# Nanobody design against a Treponema DUF4406 protein

The target is a DUF4406 domain-containing protein from Treponema, and the sequence used may cover only one domain.

Target sequence: MKQLYLCGAVTKNPNYKQDFENARKRLIEADYGVISPVIFCKEDWDWNKCMRKGLEIIARNENLSIALIESEHESKGRDLELSIAKALGLEIKTVDEWVEETK

Starting nanobody: QLQLVESGGGLVQPGGSLRLSCEASGSLLSDAILAWYRQAPGKQRELVAWILSSGVAAYADSVKGRFTISRDNAKNTVYLQMNSLRPEDTAIYYCAAIQFVPFDFEEHWGKGTPVTVSS

In silico complex, binder last:
């Protein structure tokens, strides 16, 4: 089962929790494993701690791929995660692209 | 304000080794993500290695197995041990720190230290 890390805009995106959950459900239905910041961040973590944990997960898992949630919102956190994923040679595709591959 | 100063660059023959150091002042690195980048003449700057505050490290494919990044928080310093150097490793090497602020991060860069691998 391919494992996908959900990457998307949080800062300036008031709907980010729903965007991440909707994407996760679509990818799980397409038979992917999904790692979502909205799920692994504990209730008492601030954004910085969530971000640090997400980067640690990306750095430790060479077999992880990235599922990008498309958004018009700017997000430096998303961009940092993508730059690191690219440097690590991880496969990066949008949620729609990953779902389309299973058809 | 965080200041970063690289050292340890120089001229080395292929197959040789160098150890780069980057010392920070003005702020503690303990919470920062630390990285080494490099830029060869006429090319874009590229990430070489980075290390989280936890000690977890990651490397570009071109340097895996040859380079090791490490950090010494007590000395406020990050290192890059470069072994089995090749002519294509020739570049200016930059130390970088990524410090988190509320809902964002700030990048801090050193001035760079040149490394030349030539016979």
């Amino acid at each position: 089962m391919k494992q996908l890390y959900l990457c998307g805009a949080v800062t300036k995106n008031p709907n980010y929790k729903q965007d991440f959950e909707n994407a996760r459900k679509r990818l799980i239905e397409a038979d992917y494993g999904v790692i979502s910041p909205v799920i692994f961040c504990k209730e008492d973590w601030d954004w910085n701690k969530c971000m640090r944990k997400g980067l640690e997960i990306i750095a430790r898992n060479e077999n992880l791929s990235i599922a990008l949630i498309e958004s018009e919102h700017e997000s430096k956190g998303r961009d940092l995660e993508l730059s690191i994923a690219k440097a690590l040679g991880l496969e990066i595709k949008t949620v729609d692209e990953w779902v389309e591959e299973t058809k | 304000q965080l200041q970063l100063v690289e050292s340890g660059g120089g001229l080395v023959q292929p197959g040789g080794s160098l150890r780069l150091s980057c010392e920070a002042s003005g702020s503690l690195l303990s919470d920062a993500i630390l990285a080494w980048y490099r830029q060869a003449p006429g090319k874009q700057r590229e990430l070489v290695a980075w290390i989280l505050s936890s000690g977890v490290a990651a490397y570009a494919d071109s340097v895996k197995g040859r380079f090791t990044i490490s950090r010494d928080n007590a000395k406020n310093t990050v290192y890059l041990q470069m072994n089995s150097l090749r002519p294509e490793d020739t570049a200016i090497y930059y130390c970088a720190a990524i410090q988190f602020v509320p809902f964002d991060f700030e990048e801090h860069w050193g001035k760079g230290t040149p490394v030349t691998v030539s016979s």

The site is mostly helical. Target W47, M51, L55, A59, L80, I84, A87 and L88 supply nonpolar surface, alongside polar N48 and charged R52, E56, R60 and K76. The starting binder meets it mainly through CDR2 and CDR3.

Every structure here is computed, and every binding outcome is inferred from those models without measurement. Numbering is sequential along each chain, not an antibody scheme. Each step makes substitutions in the current lead, the best binder so far.

1. Engineered into the starting design, V56E and F105E are predicted to loosen binding greatly. Binder V56 originally rests against target E56 and R60, and binder F105 against target K76 and L80. The variant cannot be placed reliably, perhaps because one new carboxylate would face an acid and the other a leucine.

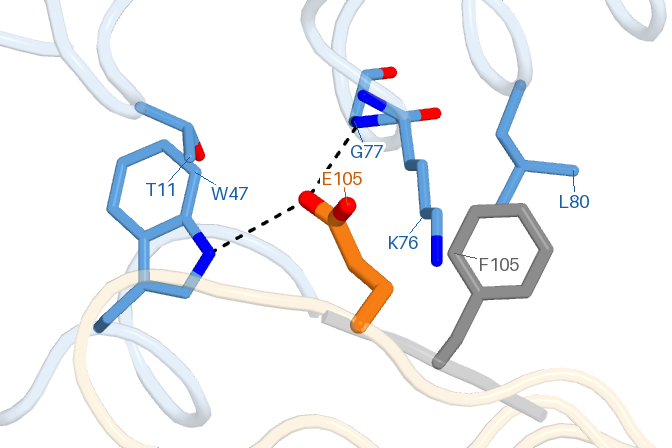
F105E near target W47, K76 and L80, with the old side chain gray, the new one orange and target residues blue. Each close-up shows one of several predicted models, with close polar atoms joined by dashes; only those that persist from model to model count as bonds in the text.

2. With V56E, Y59I and F105Q on the binder, predicted affinity falls far below the current lead's. No dependable complex emerges. In the lead, Y59 only grazes target A87 and L88. Neutral glutamine at 105 brings no rescue, although the repeated V56E prevents judging it separately.

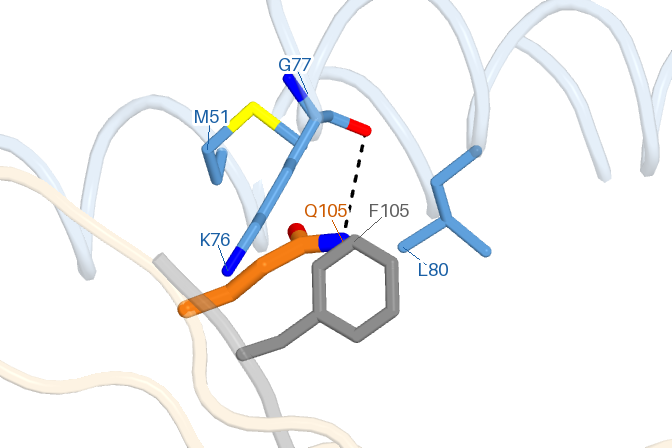
F105Q beside target M51, K76 and L80.

3. Predicted affinity after Y59L, F100E and F105N is sharply reduced. The lead's F100 lies against target W47, N48, M51 and R52. Replacing both CDR3 rings with polar groups plausibly removes too much nonpolar packing, but the modelled arrangement is too uncertain to confirm this.

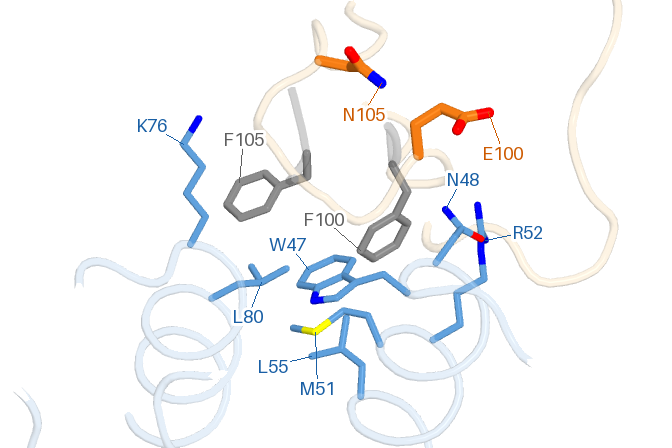
F100E and F105N among target W47, M51, R52, K76 and L80.

4. Introduced together, I33L, F103G and F105Y are predicted to leave binding about the same, so the lead stands. Binder Y105 keeps the packing on target K76 and L80, and binder L33 adds a light touch on target I84. Glycine gives up ring packing against target W47, and the binder's D31 backbone loses its hydrogen bond to target R52.

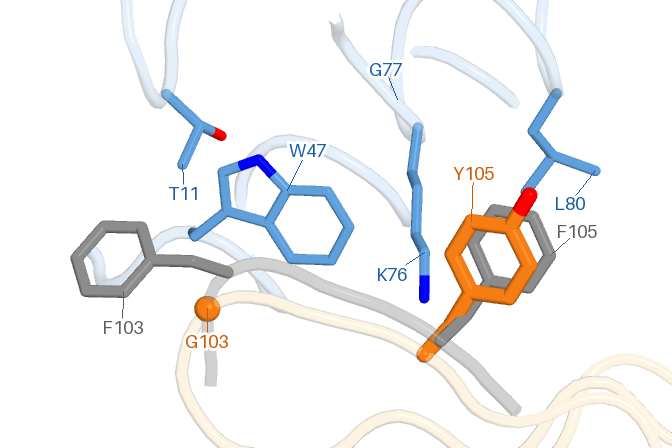
F105Y and F103G with target W47, K76 and L80.

5. The W50L, P102E and F105Y variant has higher predicted affinity and becomes the current lead. Binder L50 only brushes target A59 and I84, where tryptophan packs, and position 102 loses its slight contact with target N48. Binder Y105 retains phenylalanine's partners. Elsewhere, binder F100 gains target L80 while binder L52 loses target L55. A smaller residue at 50 may let the binder settle differently, though no substitution is isolated.

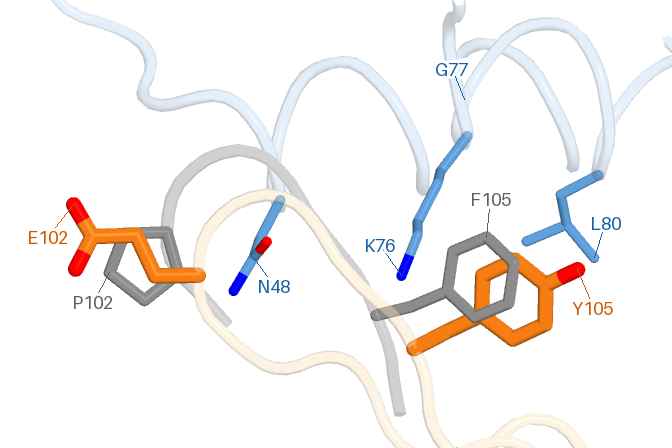
F105Y and P102E with target N48, K76 and L80.

6. Modelled affinity after I33D, L50F and F100Y is reduced. Binder F50 packs more fully than leucine, against target A59, I84 and L88, while the ring at 100 trades target L80 for N48. Binder D33 lightly touches target R52 and L55, and a charge beside that leucine may be costly.

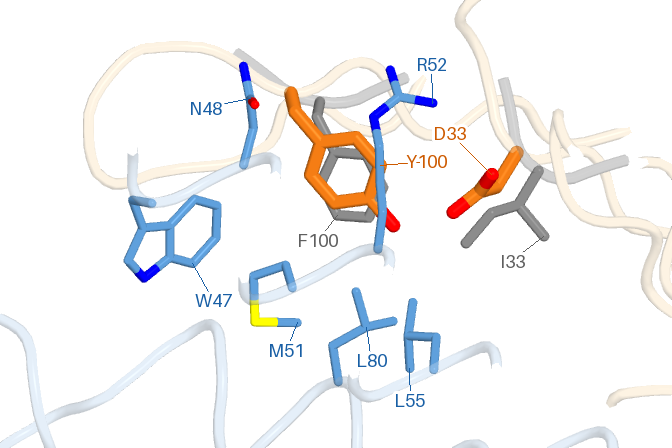
F100Y and I33D near target N48, R52, L55 and L80.

7. Built into the current lead, S54D and V101A are expected to weaken binding. Binder D54 forms a salt bridge with target R60 but sits close to target E56, which serine merely grazes, so repulsion may offset the gain. The binder's A101 backbone hydrogen-bonds to target N48, while its F103 stops packing on target W47.

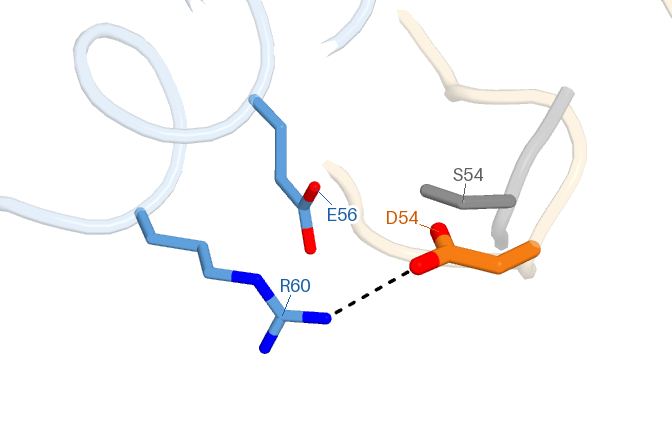
S54D with target E56 and R60.

8. With A58G and F100Y, predicted affinity drops below the current lead's. Glycine removes the methyl group that fits against target A59 and L88. Binder Y100 picks up target N48 and L55 but again loses L80. Either loss of nonpolar contact could contribute.

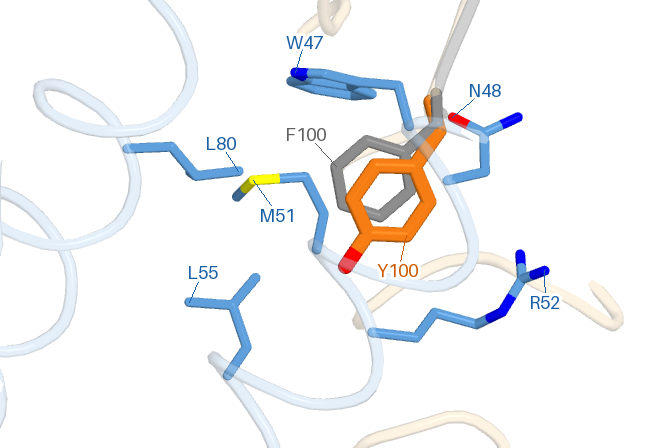
F100Y among target N48, M51, L55 and L80.

9. Computed affinity after S53Y, F100S and F103Y is lower. Position 53 exchanges a hydrogen bond to target R52 for packing, and binder Y103 reaches target T11 as well as W47. Serine at 100 keeps only glancing contacts, probably being too small to cover target M51, R52 and L80 as phenylalanine does.

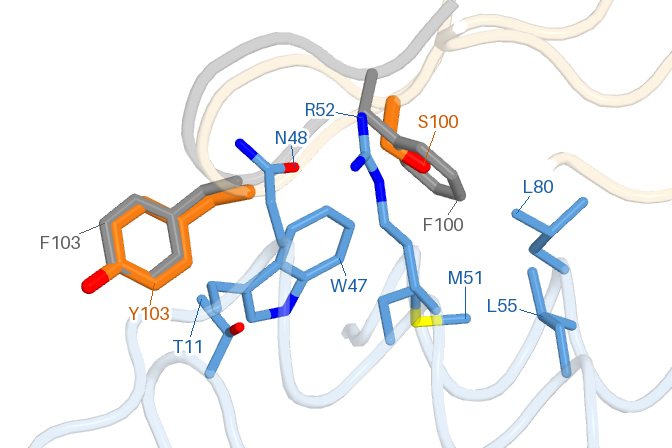
F100S and F103Y with target T11, W47, M51, R52 and L80.

10. Placed in the current lead, L50W, V101R and F103G are predicted to loosen binding. Tryptophan packs widely, on target L55, A59, I84 and L88, so extra contact here does not ensure a better design. Binder R101 remains as peripheral as valine, and glycine at 103 leaves target W47 only lightly touched.

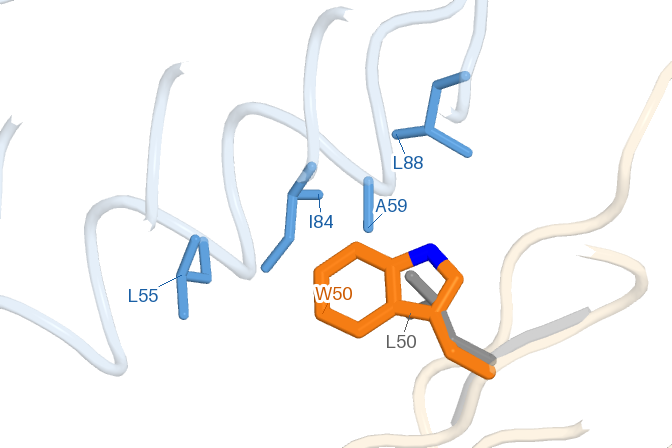
L50W against target L55, A59, I84 and L88.

11. The I33L and F103S variant shows increased predicted affinity, and both substitutions carry forward. Binder L33 skims target I84 in addition to L55, and serine still packs on target W47, suggesting that 103 needs no ring. Binder L52 regains target L55, and binder L50 now rests on target I84 and L88. The gain may reflect a subtly better overall fit.

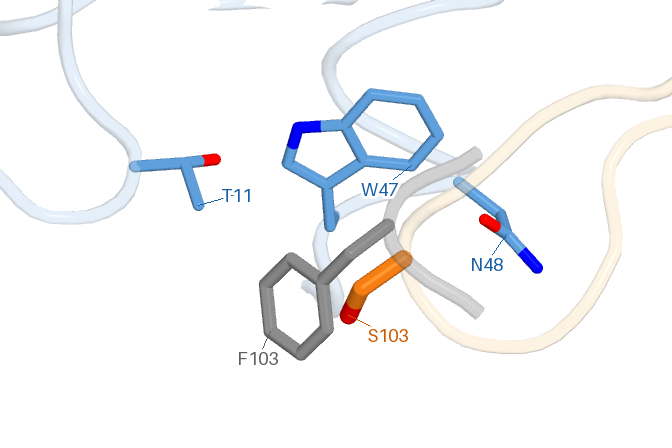
F103S near target T11, W47 and N48.

12. Predicted affinity after L50W, A58G and Y105F is greatly reduced, and no trustworthy pose results. In the lead, L50 and A58 share target L88, while binder Y105 covers target K76 and L80. Enlarging 50 while stripping 58 may upset their fit, though the lost tyrosine hydroxyl could also matter.

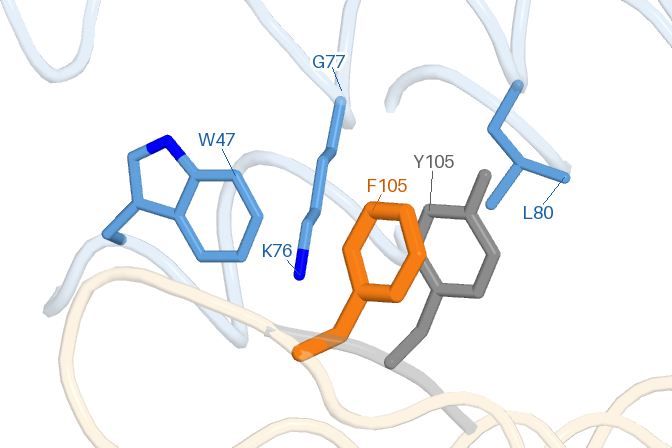
Y105F beside target W47, K76 and L80.

13. Added to the current lead, S54H, V56Y and D104W are expected to weaken binding severely. Histidine, like serine, hardly meets target E56. Binder Y56 keeps target R60 but loses E56, and binder L52 slips off target L55. Tryptophan at 104 forfeits aspartate's packing and salt bridge with target K76, a likely part of the cost.

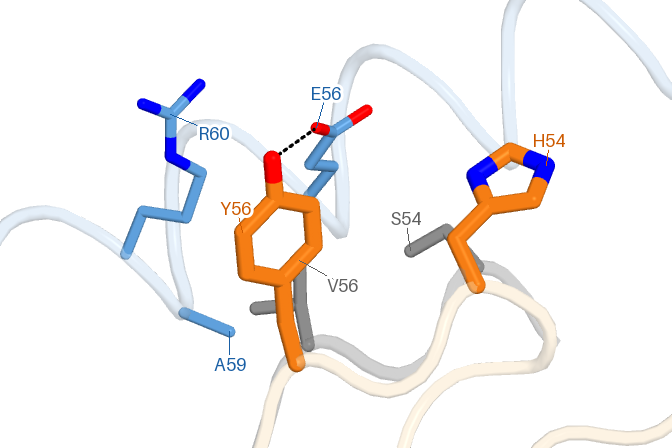
V56Y and S54H with target E56, A59 and R60.

14. With S54Y, V56S and F100Y, modelled affinity is far below the current lead's. The binder has no reliable placement, so new contacts cannot be read. Serine may poorly replace valine against the side-chain carbons of target E56 and R60, while the extensively packed binder F100 is altered too.

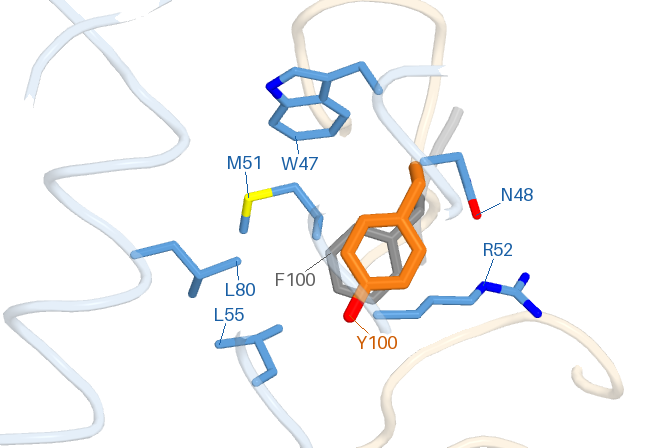
F100Y with target W47, M51, R52, L55 and L80.

15. Computed affinity after L50W, S103G and E107Y is much reduced. Tryptophan adds target A59 to leucine's partners, glycine loosens contact with target W47, and position 107 newly grazes target L80. Binder I98 loses its packing on that leucine, suggesting that added bulk shifts the interface unfavorably.

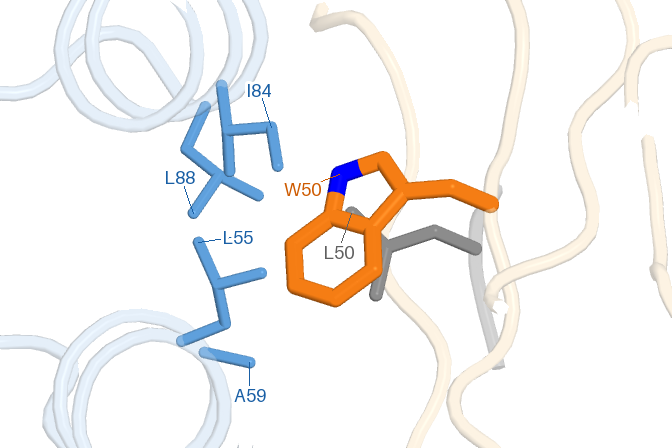
L50W near target A59, I84 and L88.

16. Engineered into the current lead, V101K, E106D and E107I are predicted to tighten binding, and all are kept. Binder K101 only brushes target W47 and N48, and positions 106 and 107 make no steady contact before or after. Binder F100 and S103 even stop packing on target W47. The contacts do not explain this gain.

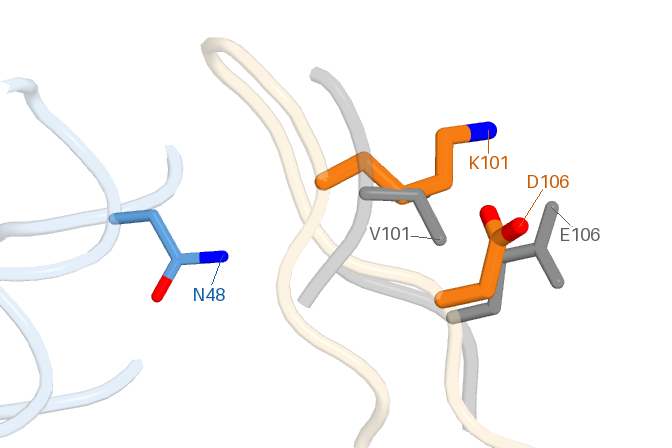
V101K and E106D with target N48.

17. The F100Y, S103D and Y105F variant has far lower predicted affinity than the current lead. Binder F105 preserves tyrosine's packing and backbone hydrogen bond to target K76, binder D103 stays marginal, and binder D31 gains a salt bridge to target R52. Tyrosine at 100 once more loses target L80, perhaps because its hydroxyl suits that nonpolar surface poorly.

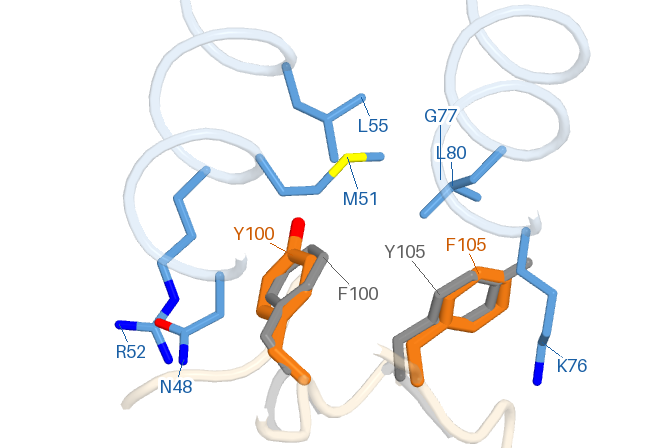
F100Y and Y105F among target M51, R52, K76 and L80.

18. Expected affinity after L52I and F100L is reduced. Binder I52 holds target E56 but releases L55, which binder L33 now packs against. Leucine at 100 keeps the backbone hydrogen bond to target N48 and packs on target W47 and R52, but loses M51, L55 and L80. It apparently lacks the ring's reach.

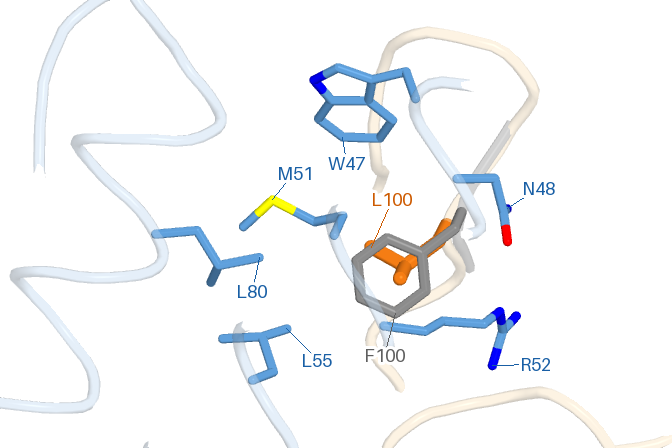
F100L with target W47, M51, R52, L55 and L80.

19. Introduced into the current lead, I98L, K101T and S103D are predicted to loosen binding. Binder L98 still packs on target L80, binder T101 gains a backbone hydrogen bond to target N48, and position 103 still skims target W47. These contacts offer no clear cause, although the loop becomes more negative.

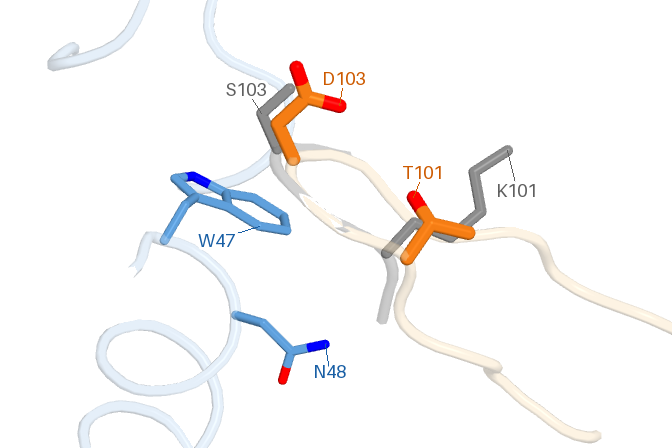
K101T and S103D near target W47 and N48.

The best design comes from step 16 and carries I33L, W50L, V101K, P102E, F103S, F105Y, E106D and E107I. It is predicted to bind far better than the start, with a confidently modelled interface.

Final sequence: QLQLVESGGGLVQPGGSLRLSCEASGSLLSDALLAWYRQAPGKQRELVALILSSGVAAYADSVKGRFTISRDNAKNTVYLQMNSLRPEDTAIYYCAAIQFKESDYDIHWGKGTPVTVSS

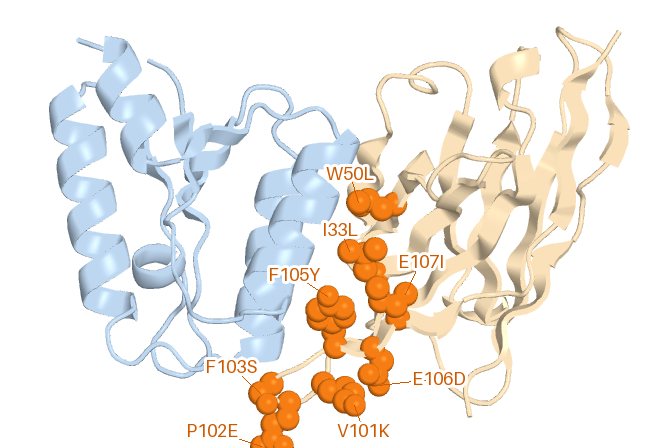
The whole final complex, with the target pale blue, the binder pale orange and side chains that differ from the start as orange spheres.

Because every step combines substitutions, preferences at single positions are inferences. In CDR3, the predictions favor phenylalanine at 100, spanning target M51, R52, L55 and L80 with its backbone bonded to N48. They also favor nonpolar I98 and aromatic Y105 on the binder to cover target L80, and aspartate at 104 to pair with target K76. Serine suffices at 103.

In CDR2, they favor modest aliphatic side chains: binder L50 on target I84, binder L52 on target L55, binder V56 against target E56 and R60, and binder A58 on target A59 and L88. From the binder's framework, L47 meets target A87 and K64 forms a salt bridge with target E62.

The predictions argue against replacing binder F100 or V56, and against an aromatic ring at 50, glycine at 58, nonaromatic polar residues at 105 and acids beside target E56. New salt bridges do not rescue the variants here that also lose nonpolar packing.